User: The target is the tail assembly chaperone protein.

Target sequence: MDKKLLDALAAKAEQRKADKAKAKQFEVGGQMLDFVKIGHTAQLDAYEAFIEASGNVSTSLSIAAQVIYDCCPALQEPALHAALGITDPYDTVWALMSVREVNVLGQQIFAWLELLPEDENAKAEQDPAKN

Starting binder: RRRRLRRRQVLVRAAFRAGLNKYEVFGPEALDDVEDDEEFIRRALEAVRPYLSEEELAAFEEELEQ

Predicted starting complex, target first:
Amino acid sequence: MDKKLLDALAAKAEQRKADKAKAKQFEVGGQMLDFVKIGHTAQLDAYEAFIEASGNVSTSLSIAAQVIYDCCPALQEPALHAALGITDPYDTVWALMSVREVNVLGQQIFAWLELLPEDENAKAEQDPAKN
Amino acid sequence: RRRRLRRRQVLVRAAFRAGLNKYEVFGPEALDDVEDDEEFIRRALEAVRPYLSEEELAAFEEELEQ
């Protein structure tokens, strides 16, 4: 295998690592769950609806719950829906989260989907020997 | 726009009714939307078709277009 082929495969592996950086963990119902970015068009459509609804709490929270569901594969498992007695998919979110939690997580997800820095190593600056 | 958001919500409900996770419906490409919403919708409906009654499928199809 020549060096050009090795270099091409290594570059592909770097690309695949970058693609996997699309996932992040957030807490739902006391559990850290994997969240994956939804498609770009879906991201923009949901975000526009969310900011347009900012003066309407019911609509904003509904959109936040929908985004939480759409980005979290674990919430979409049929076994979970059956265990919780869910009849509408977005009620999965409301079964596990309070209004406050949905509001906070919804905003965190939108920040994450816009690729804004959330908290650049503020915790890493902490002295680990102290606590 | 709002129509695209509504149509995705309909597809989420169709997947839910079919007993499928979103990634079972849309495959690995679910993370990267295709630009052509009509083709995306067609593929999603084909994925859920074996799990829905004809009545359920017709209702979802009507919600998506008419």

Expert: All structures here, and all judgments of whether binding rises, falls or holds, are computed rather than measured.

User: In the first trial, is binding lost with the binder mutations Arg2→Gly + Leu31→Arg?

Expert: No, it's predicted to be preserved. Binder position 2 gives up its salt bridge to target Glu52, and position 31 trades target Val36 for Gly39. Neither old contact seems essential. The starting design remains the parent, the best design so far.

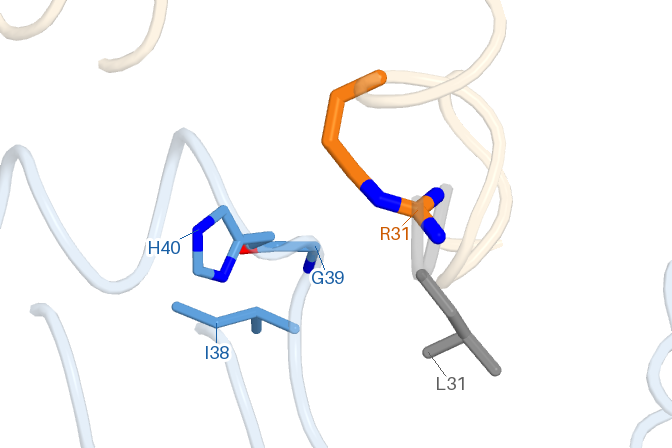
Leu31→Arg near target Ile38, Gly39 and His40, with the old binder overlaid on the new pose (old side chain gray, new orange, target residues blue). The close-ups each come from a single predicted structure, whose polar contacts are dashed; some don't hold up in repeat predictions, and the text doesn't count them.

User: Does Leu20→Tyr + Glu65→Leu damage the interface?

Expert: No, it likely benefits predicted binding, and both mutations carry forward. Their own contacts don't explain why: binder Tyr20, like the leucine, only grazes target Pro78, and position 65 has no lasting contact. Elsewhere, binder Lys22 gains a salt bridge to target Asp70.

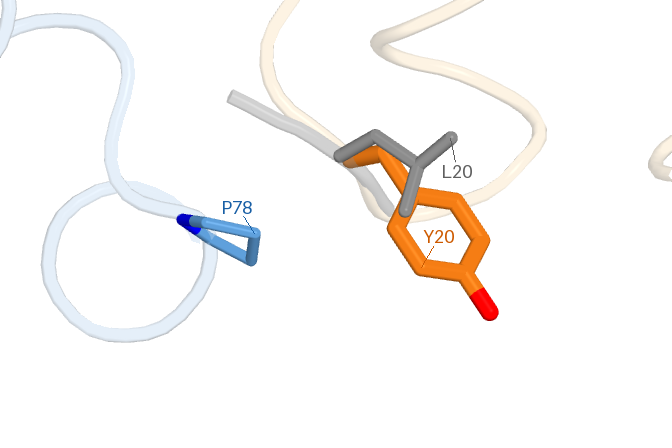
Leu20→Tyr beside target Pro78.

User: Is Arg8→Tyr + Lys22→Asn a favourable change?

Expert: No, it's modelled as unfavourable. The binder loses two salt bridges, from Arg8 to target Asp45 and from Lys22 to target Asp70. Its Tyr8 rests against target Ile38, Ala42 and Asp70 in a shifted pose, but that packing may not make up for the lost charge pairing.

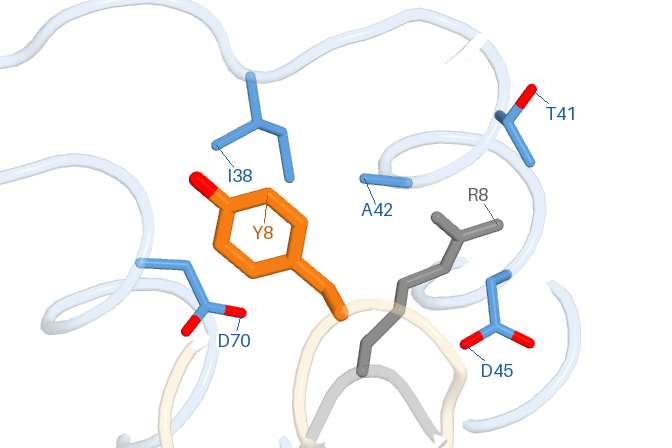
Arg8→Tyr among target Ile38, Ala42, Asp45 and Asp70.

User: Is binding lost with Arg2→Glu + Asp33→His?

Expert: Yes, predicted binding declines sharply. The binder's Asp33 hydrogen-bonds to the backbone of target His40 and Thr41, whereas histidine makes no stable contact. Binder Glu2 loses the bridge to target Glu52 and might repel it. Glycine was tolerated there, so losing that bridge alone is an unlikely cause.

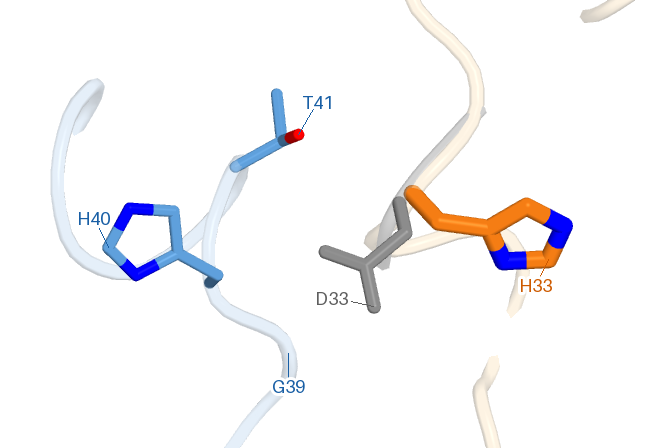
Asp33→His near target Gly39, His40 and Thr41.

User: Does Val12→Arg + Tyr23→Phe harm the interface?

Expert: Yes, binding is expected to suffer badly, and no reliable pose emerges. In the parent, Val12 nestles against target Tyr69, Pro89 and Tyr90, where a long, charged arginine may not fit. Phenylalanine also lacks the hydroxyl with which binder Tyr23 presumably bonds to the backbone of target Asp70.

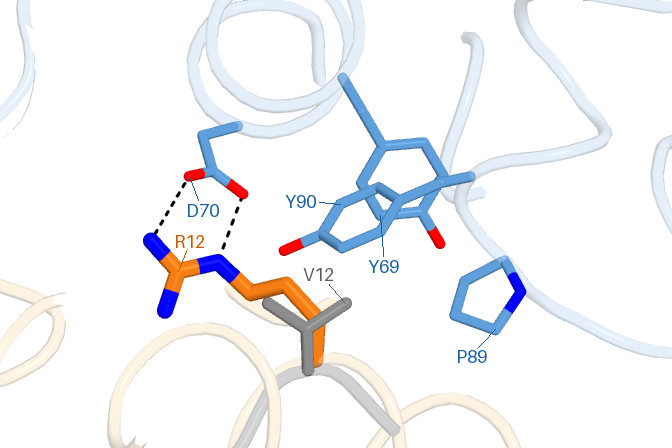
Val12→Arg among target Tyr69, Asp70, Pro89 and Tyr90.

User: Could you say whether Arg13→Trp + Asn21→His favours binding?

Expert: No, the prediction is unfavourable. Binder Trp13 lies against target Asp88 and Pro89 but cannot replace arginine's salt bridge to that aspartate. Binder His21 adds a hydrogen bond to target Glu77, while the pose moves and Arg6 replaces Arg4 as the binder's partner for target Asp45.

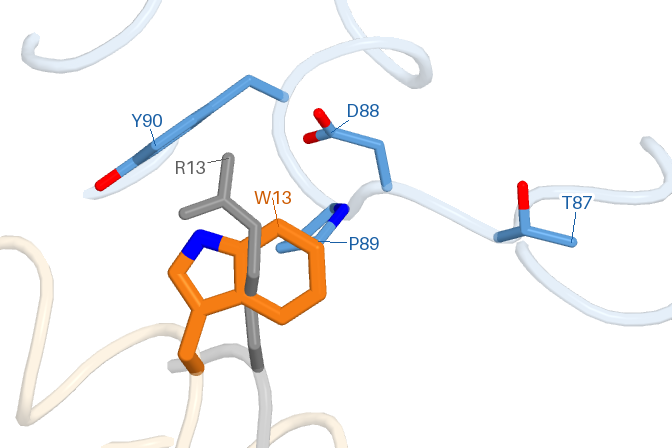
Arg13→Trp beside target Asp88, Pro89 and Tyr90.

User: Is binding lost with Arg13→Tyr + Gly19→Arg?

Expert: Yes, computed binding falls steeply, and the binder can't be placed with confidence. Tyrosine removes the charge that pairs with target Asp88. The binder's Gly19, near target Pro78, may also allow a loop shape that other residues resist.

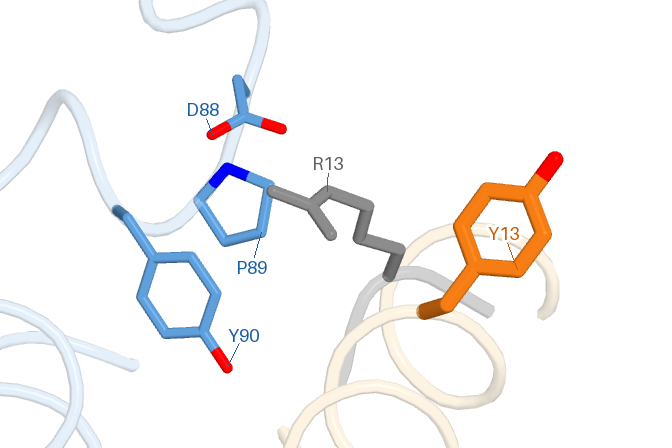
Arg13→Tyr overlaid on the parent's pose, near target Asp88, Pro89 and Tyr90.

User: Does Arg2→Lys + Asp33→Asn damage the interface?

Expert: No, predicted binding likely holds, and the parent stays. Binder Lys2 only brushes target Glu52. Binder Asn33, similar in shape to aspartate, still touches target Gly39 and hydrogen-bonds to the His40 backbone, suggesting that a small polar group can serve there without a charge.

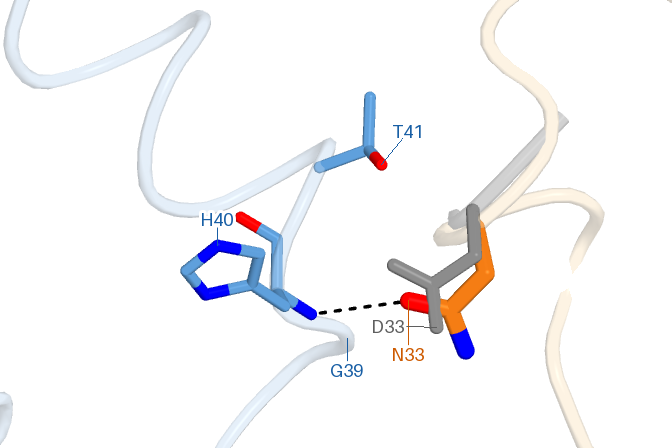
Asp33→Asn near target Gly39, His40 and Thr41.

User: Is Asn21→Leu + Asp32→Leu favourable?

Expert: No, it's predicted to be strongly unfavourable, with no dependable pose. The parent's Asn21 lies against target Gln76, and its Asp32 hydrogen-bonds to the backbone of target Gly39 and Ala42. Leucine's side chain cannot hydrogen-bond, so it may suit either loop site poorly.

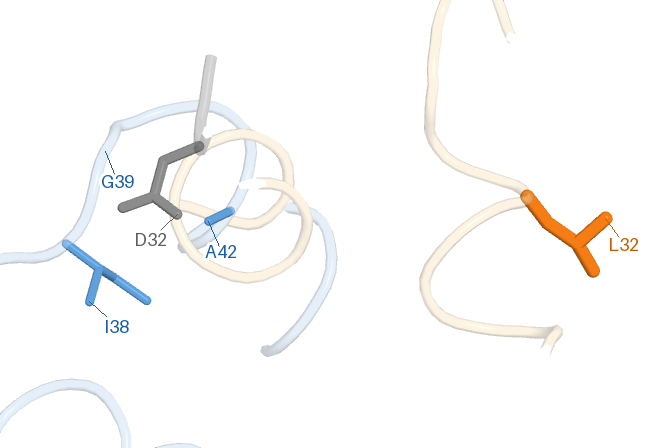
Asp32→Leu overlaid on the parent's pose, near target Ile38, Gly39 and Ala42.

User: Is binding lost with Lys22→Trp + Asp32→Glu?

Expert: Yes, modelled binding drops a long way. Binder Trp22 touches target Asp70 and Gln76 but forms no salt bridge. The longer binder Glu32 bonds to the target backbone at Thr41 and Ala42, perhaps displacing its loop. Binder Arg8 also loses its bridge to target Asp45.

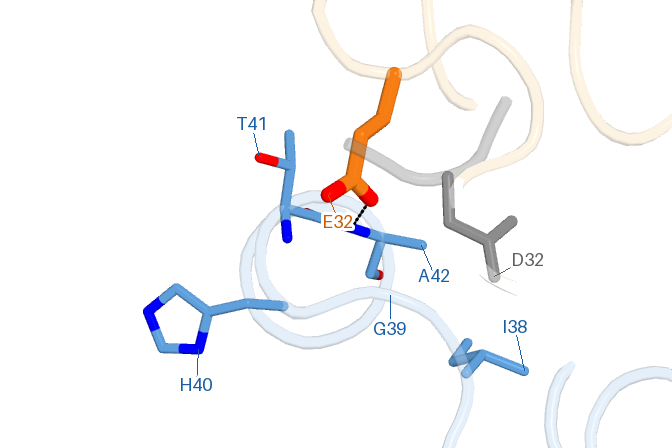
Asp32→Glu beside target Gly39, Thr41 and Ala42.

User: Can you tell me whether Lys22→Phe + Ala58→Glu damages the interface?

Expert: No, binding is expected to hold, and the parent is kept. Binder position 22 exchanges its salt bridge to target Asp70 for packing against Gln76. Binder Arg8 switches from target Asp45 to Asp70, which may compensate. Position 58 has no lasting target contact.

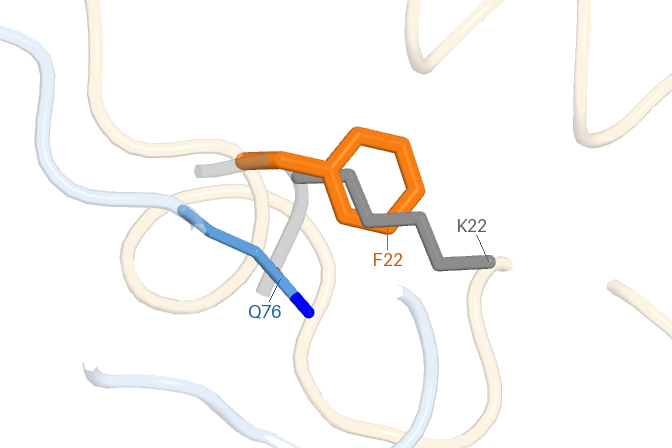
Lys22→Phe beside target Gln76, with the old binder overlaid on the new pose.

User: Is Arg8→Lys + Gln9→Glu a favourable change?

Expert: No, it's computed to be unfavourable. Binder Lys8 keeps the charge but loses the bridge to target Asp45 and hardly reaches Ala42. Binder Glu9 retains glutamine's contacts with target Gln66 and Tyr90, though its negative charge may be unwelcome on this acidic surface.

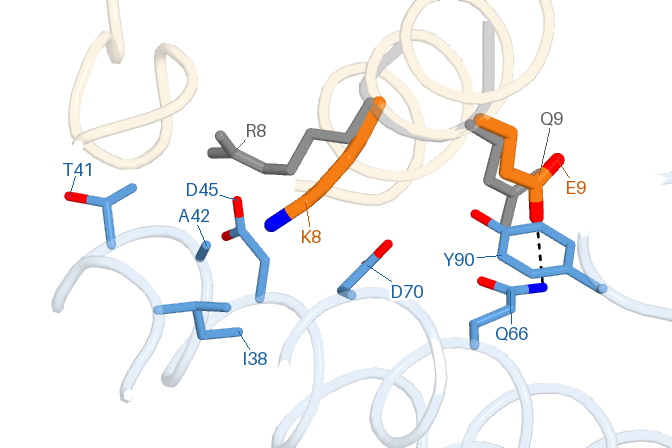
Arg8→Lys + Gln9→Glu among target Ala42, Asp45, Gln66 and Tyr90.

User: Is binding lost with Phe16→Met + Glu35→Arg?

Expert: Yes, predicted binding declines, although the contacts don't show why. Binder Met16 meets the same target residues, His81 and Ile86 through Pro89, and position 35 still touches target Thr41. A flexible methionine may fill the site less well than a ring, or the charge reversal may hurt.

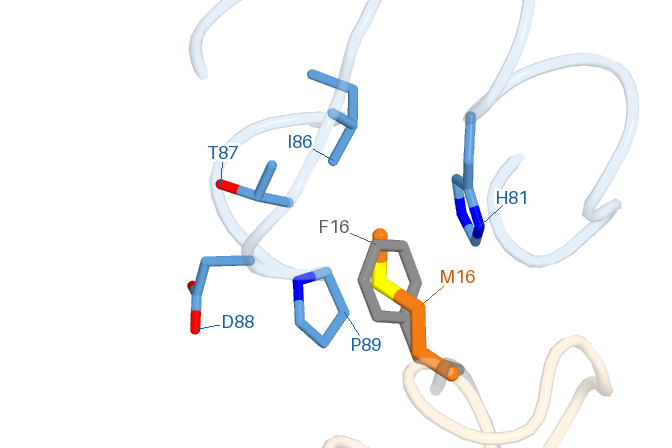
Phe16→Met against target His81 and Ile86 through Pro89.

User: Does Gly19→Trp + Asn21→Gln harm the interface?

Expert: Yes, modelled binding likely suffers severely, and the pose is uncertain. Both mutations enlarge a binder loop beside target Gln76 and Pro78. Crowding or the loss of glycine's flexibility could be responsible.

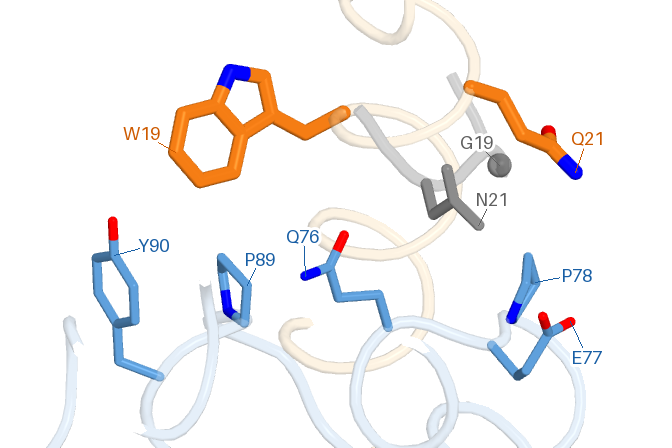
Gly19→Trp + Asn21→Gln overlaid on the parent's pose, near target Gln76, Glu77 and Pro78.

User: Is Phe16→Tyr + Asp33→Tyr good for binding?

Expert: No, the prediction is very unfavourable, without a trustworthy pose. Binder Tyr16 adds a hydroxyl that may find no partner among target His81 and Ile86 through Pro89. Binder Tyr33 is probably too bulky to reproduce aspartate's hydrogen bonds to target His40 and Thr41.

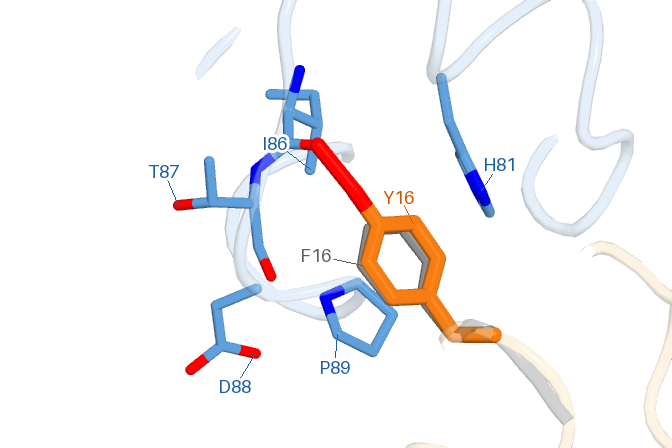
Phe16→Tyr near target His81 and Ile86 through Pro89.

User: Is binding lost with Gln9→Ile + Arg13→Met?

Expert: Yes, computed binding declines greatly, and no clear placement emerges. These nonpolar side chains can make neither binder Gln9's hydrogen bond to target Gln66 nor binder Arg13's salt bridge to target Asp88. Hydrophobic packing alone seems insufficient here.

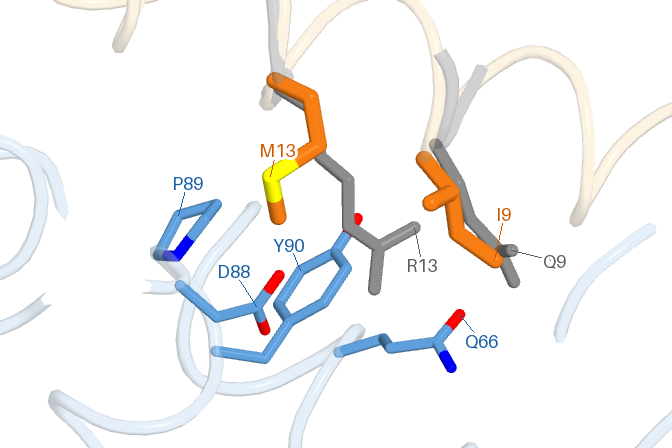
Gln9→Ile + Arg13→Met overlaid on the parent's pose, near target Gln66, Asp88 and Tyr90.

User: Does Tyr20→His + Glu62→Arg damage the interface?

Expert: No, it's expected to benefit binding, and this becomes the parent. Binder His20 still only skims target Pro78, and position 62 makes no stable contact, so neither directly explains the gain. Binder Leu5 newly meets target Ala46 and Gln66, and the more positive charge might suit the acidic site.

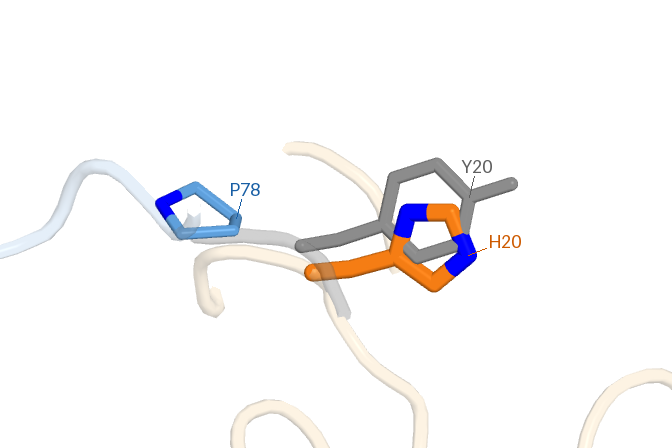
Tyr20→His beside target Pro78.

User: Is His20→Leu + Lys22→Phe favourable?

Expert: Yes, it's predicted to be highly favourable, and both mutations carry forward. The new side chains touch the target only lightly, Leu20 at Gln76 and Pro78, and Phe22 at Gln76. The pose shifts, however: binder Arg8 leaves target Asp45 and takes over the lysine's bridge to Asp70. Binder Asn21 bonds to target Glu77, and binder Arg4 reaches target Thr41.

The benefit may come from this repositioning. Lys22→Phe was neutral alongside Ala58→Glu in an earlier parent, so it can't take sole credit.

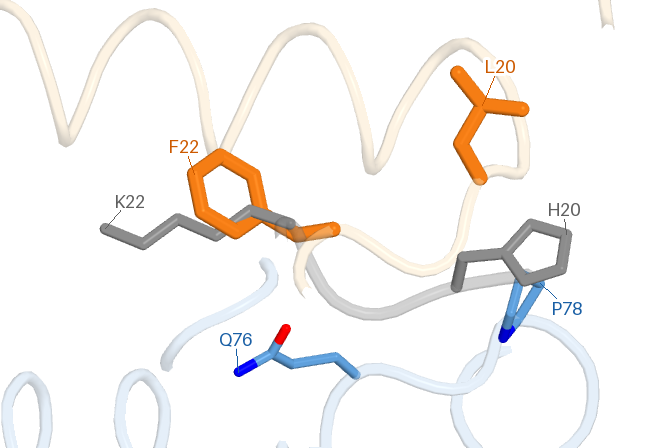
His20→Leu + Lys22→Phe near target Gln76 and Pro78, with the old binder overlaid on the new pose.

User: Is binding lost with Phe16→Tyr + Asn21→Glu?

Expert: Yes, predicted binding falls sharply, leaving no credible pose. The parent's Asn21 hydrogen-bonds to target Glu77, which would probably repel a glutamate. Both trials containing binder Tyr16 fare badly, casting suspicion on its hydroxyl, though neither isolates it.

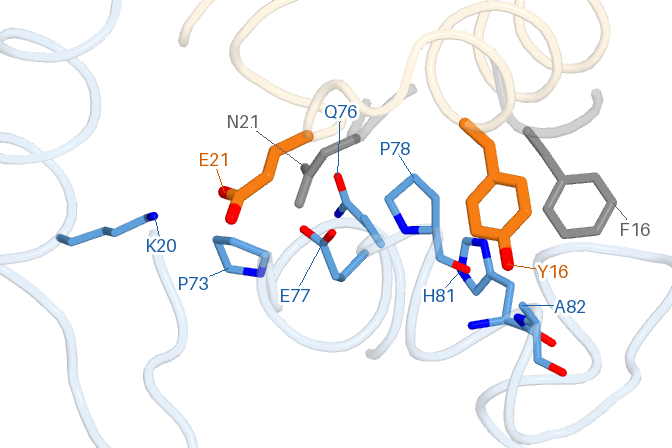
Phe16→Tyr + Asn21→Glu overlaid on the parent's pose, near target Gln76, Glu77 and His81.

User: Which design is best overall?

Expert: The parent produced by His20→Leu + Lys22→Phe, which is predicted to bind far better than the start and has a confidently modelled interface. Position 20 is back to leucine, so the net change is Lys22→Phe + Glu62→Arg + Glu65→Leu.

Final binder: RRRRLRRRQVLVRAAFRAGLNFYEVFGPEALDDVEDDEEFIRRALEAVRPYLSEEELAAFERELLQ

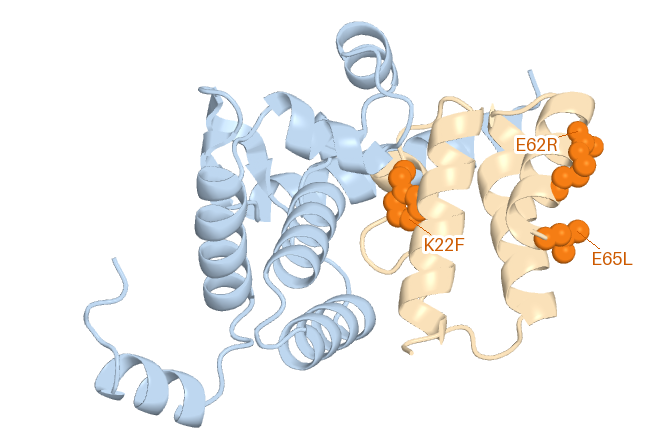
The final complex, with the target pale blue, the binder pale orange and side chains that differ from the start as orange spheres.

User: What does this target want from a binder?

Expert: The mutations come in pairs, so preferences at single positions are inferences. The predictions favour a first helix with a compact, hydrophobic Val12 against target Tyr69, Pro89 and Tyr90, and an unsubstituted ring, Phe16, against target His81 and Ile86 through Pro89. Around these, binder Arg4, Arg8 and Arg13 pair with target Asp45, Asp70 and Asp88, and binder Gln9 offers a neutral amide to target Gln66.

In the binder's loops, they favour Gly19 and small polar residues: asparagine at 21, aspartate at 32, and aspartate or asparagine at 33. Binder position 22 can be phenylalanine, perhaps because Arg8 covers target Asp70. In the final pose, binder Tyr23, Glu24 and Val25 also use their backbones to hydrogen-bond to target Arg16.

The predictions argue against removing the binder's arginines at 8 and 13, putting a long, charged residue at 12, using methionine or tyrosine at 16, enlarging 19, 21, 32 or 33, and adding negative charge near the target's acidic residues.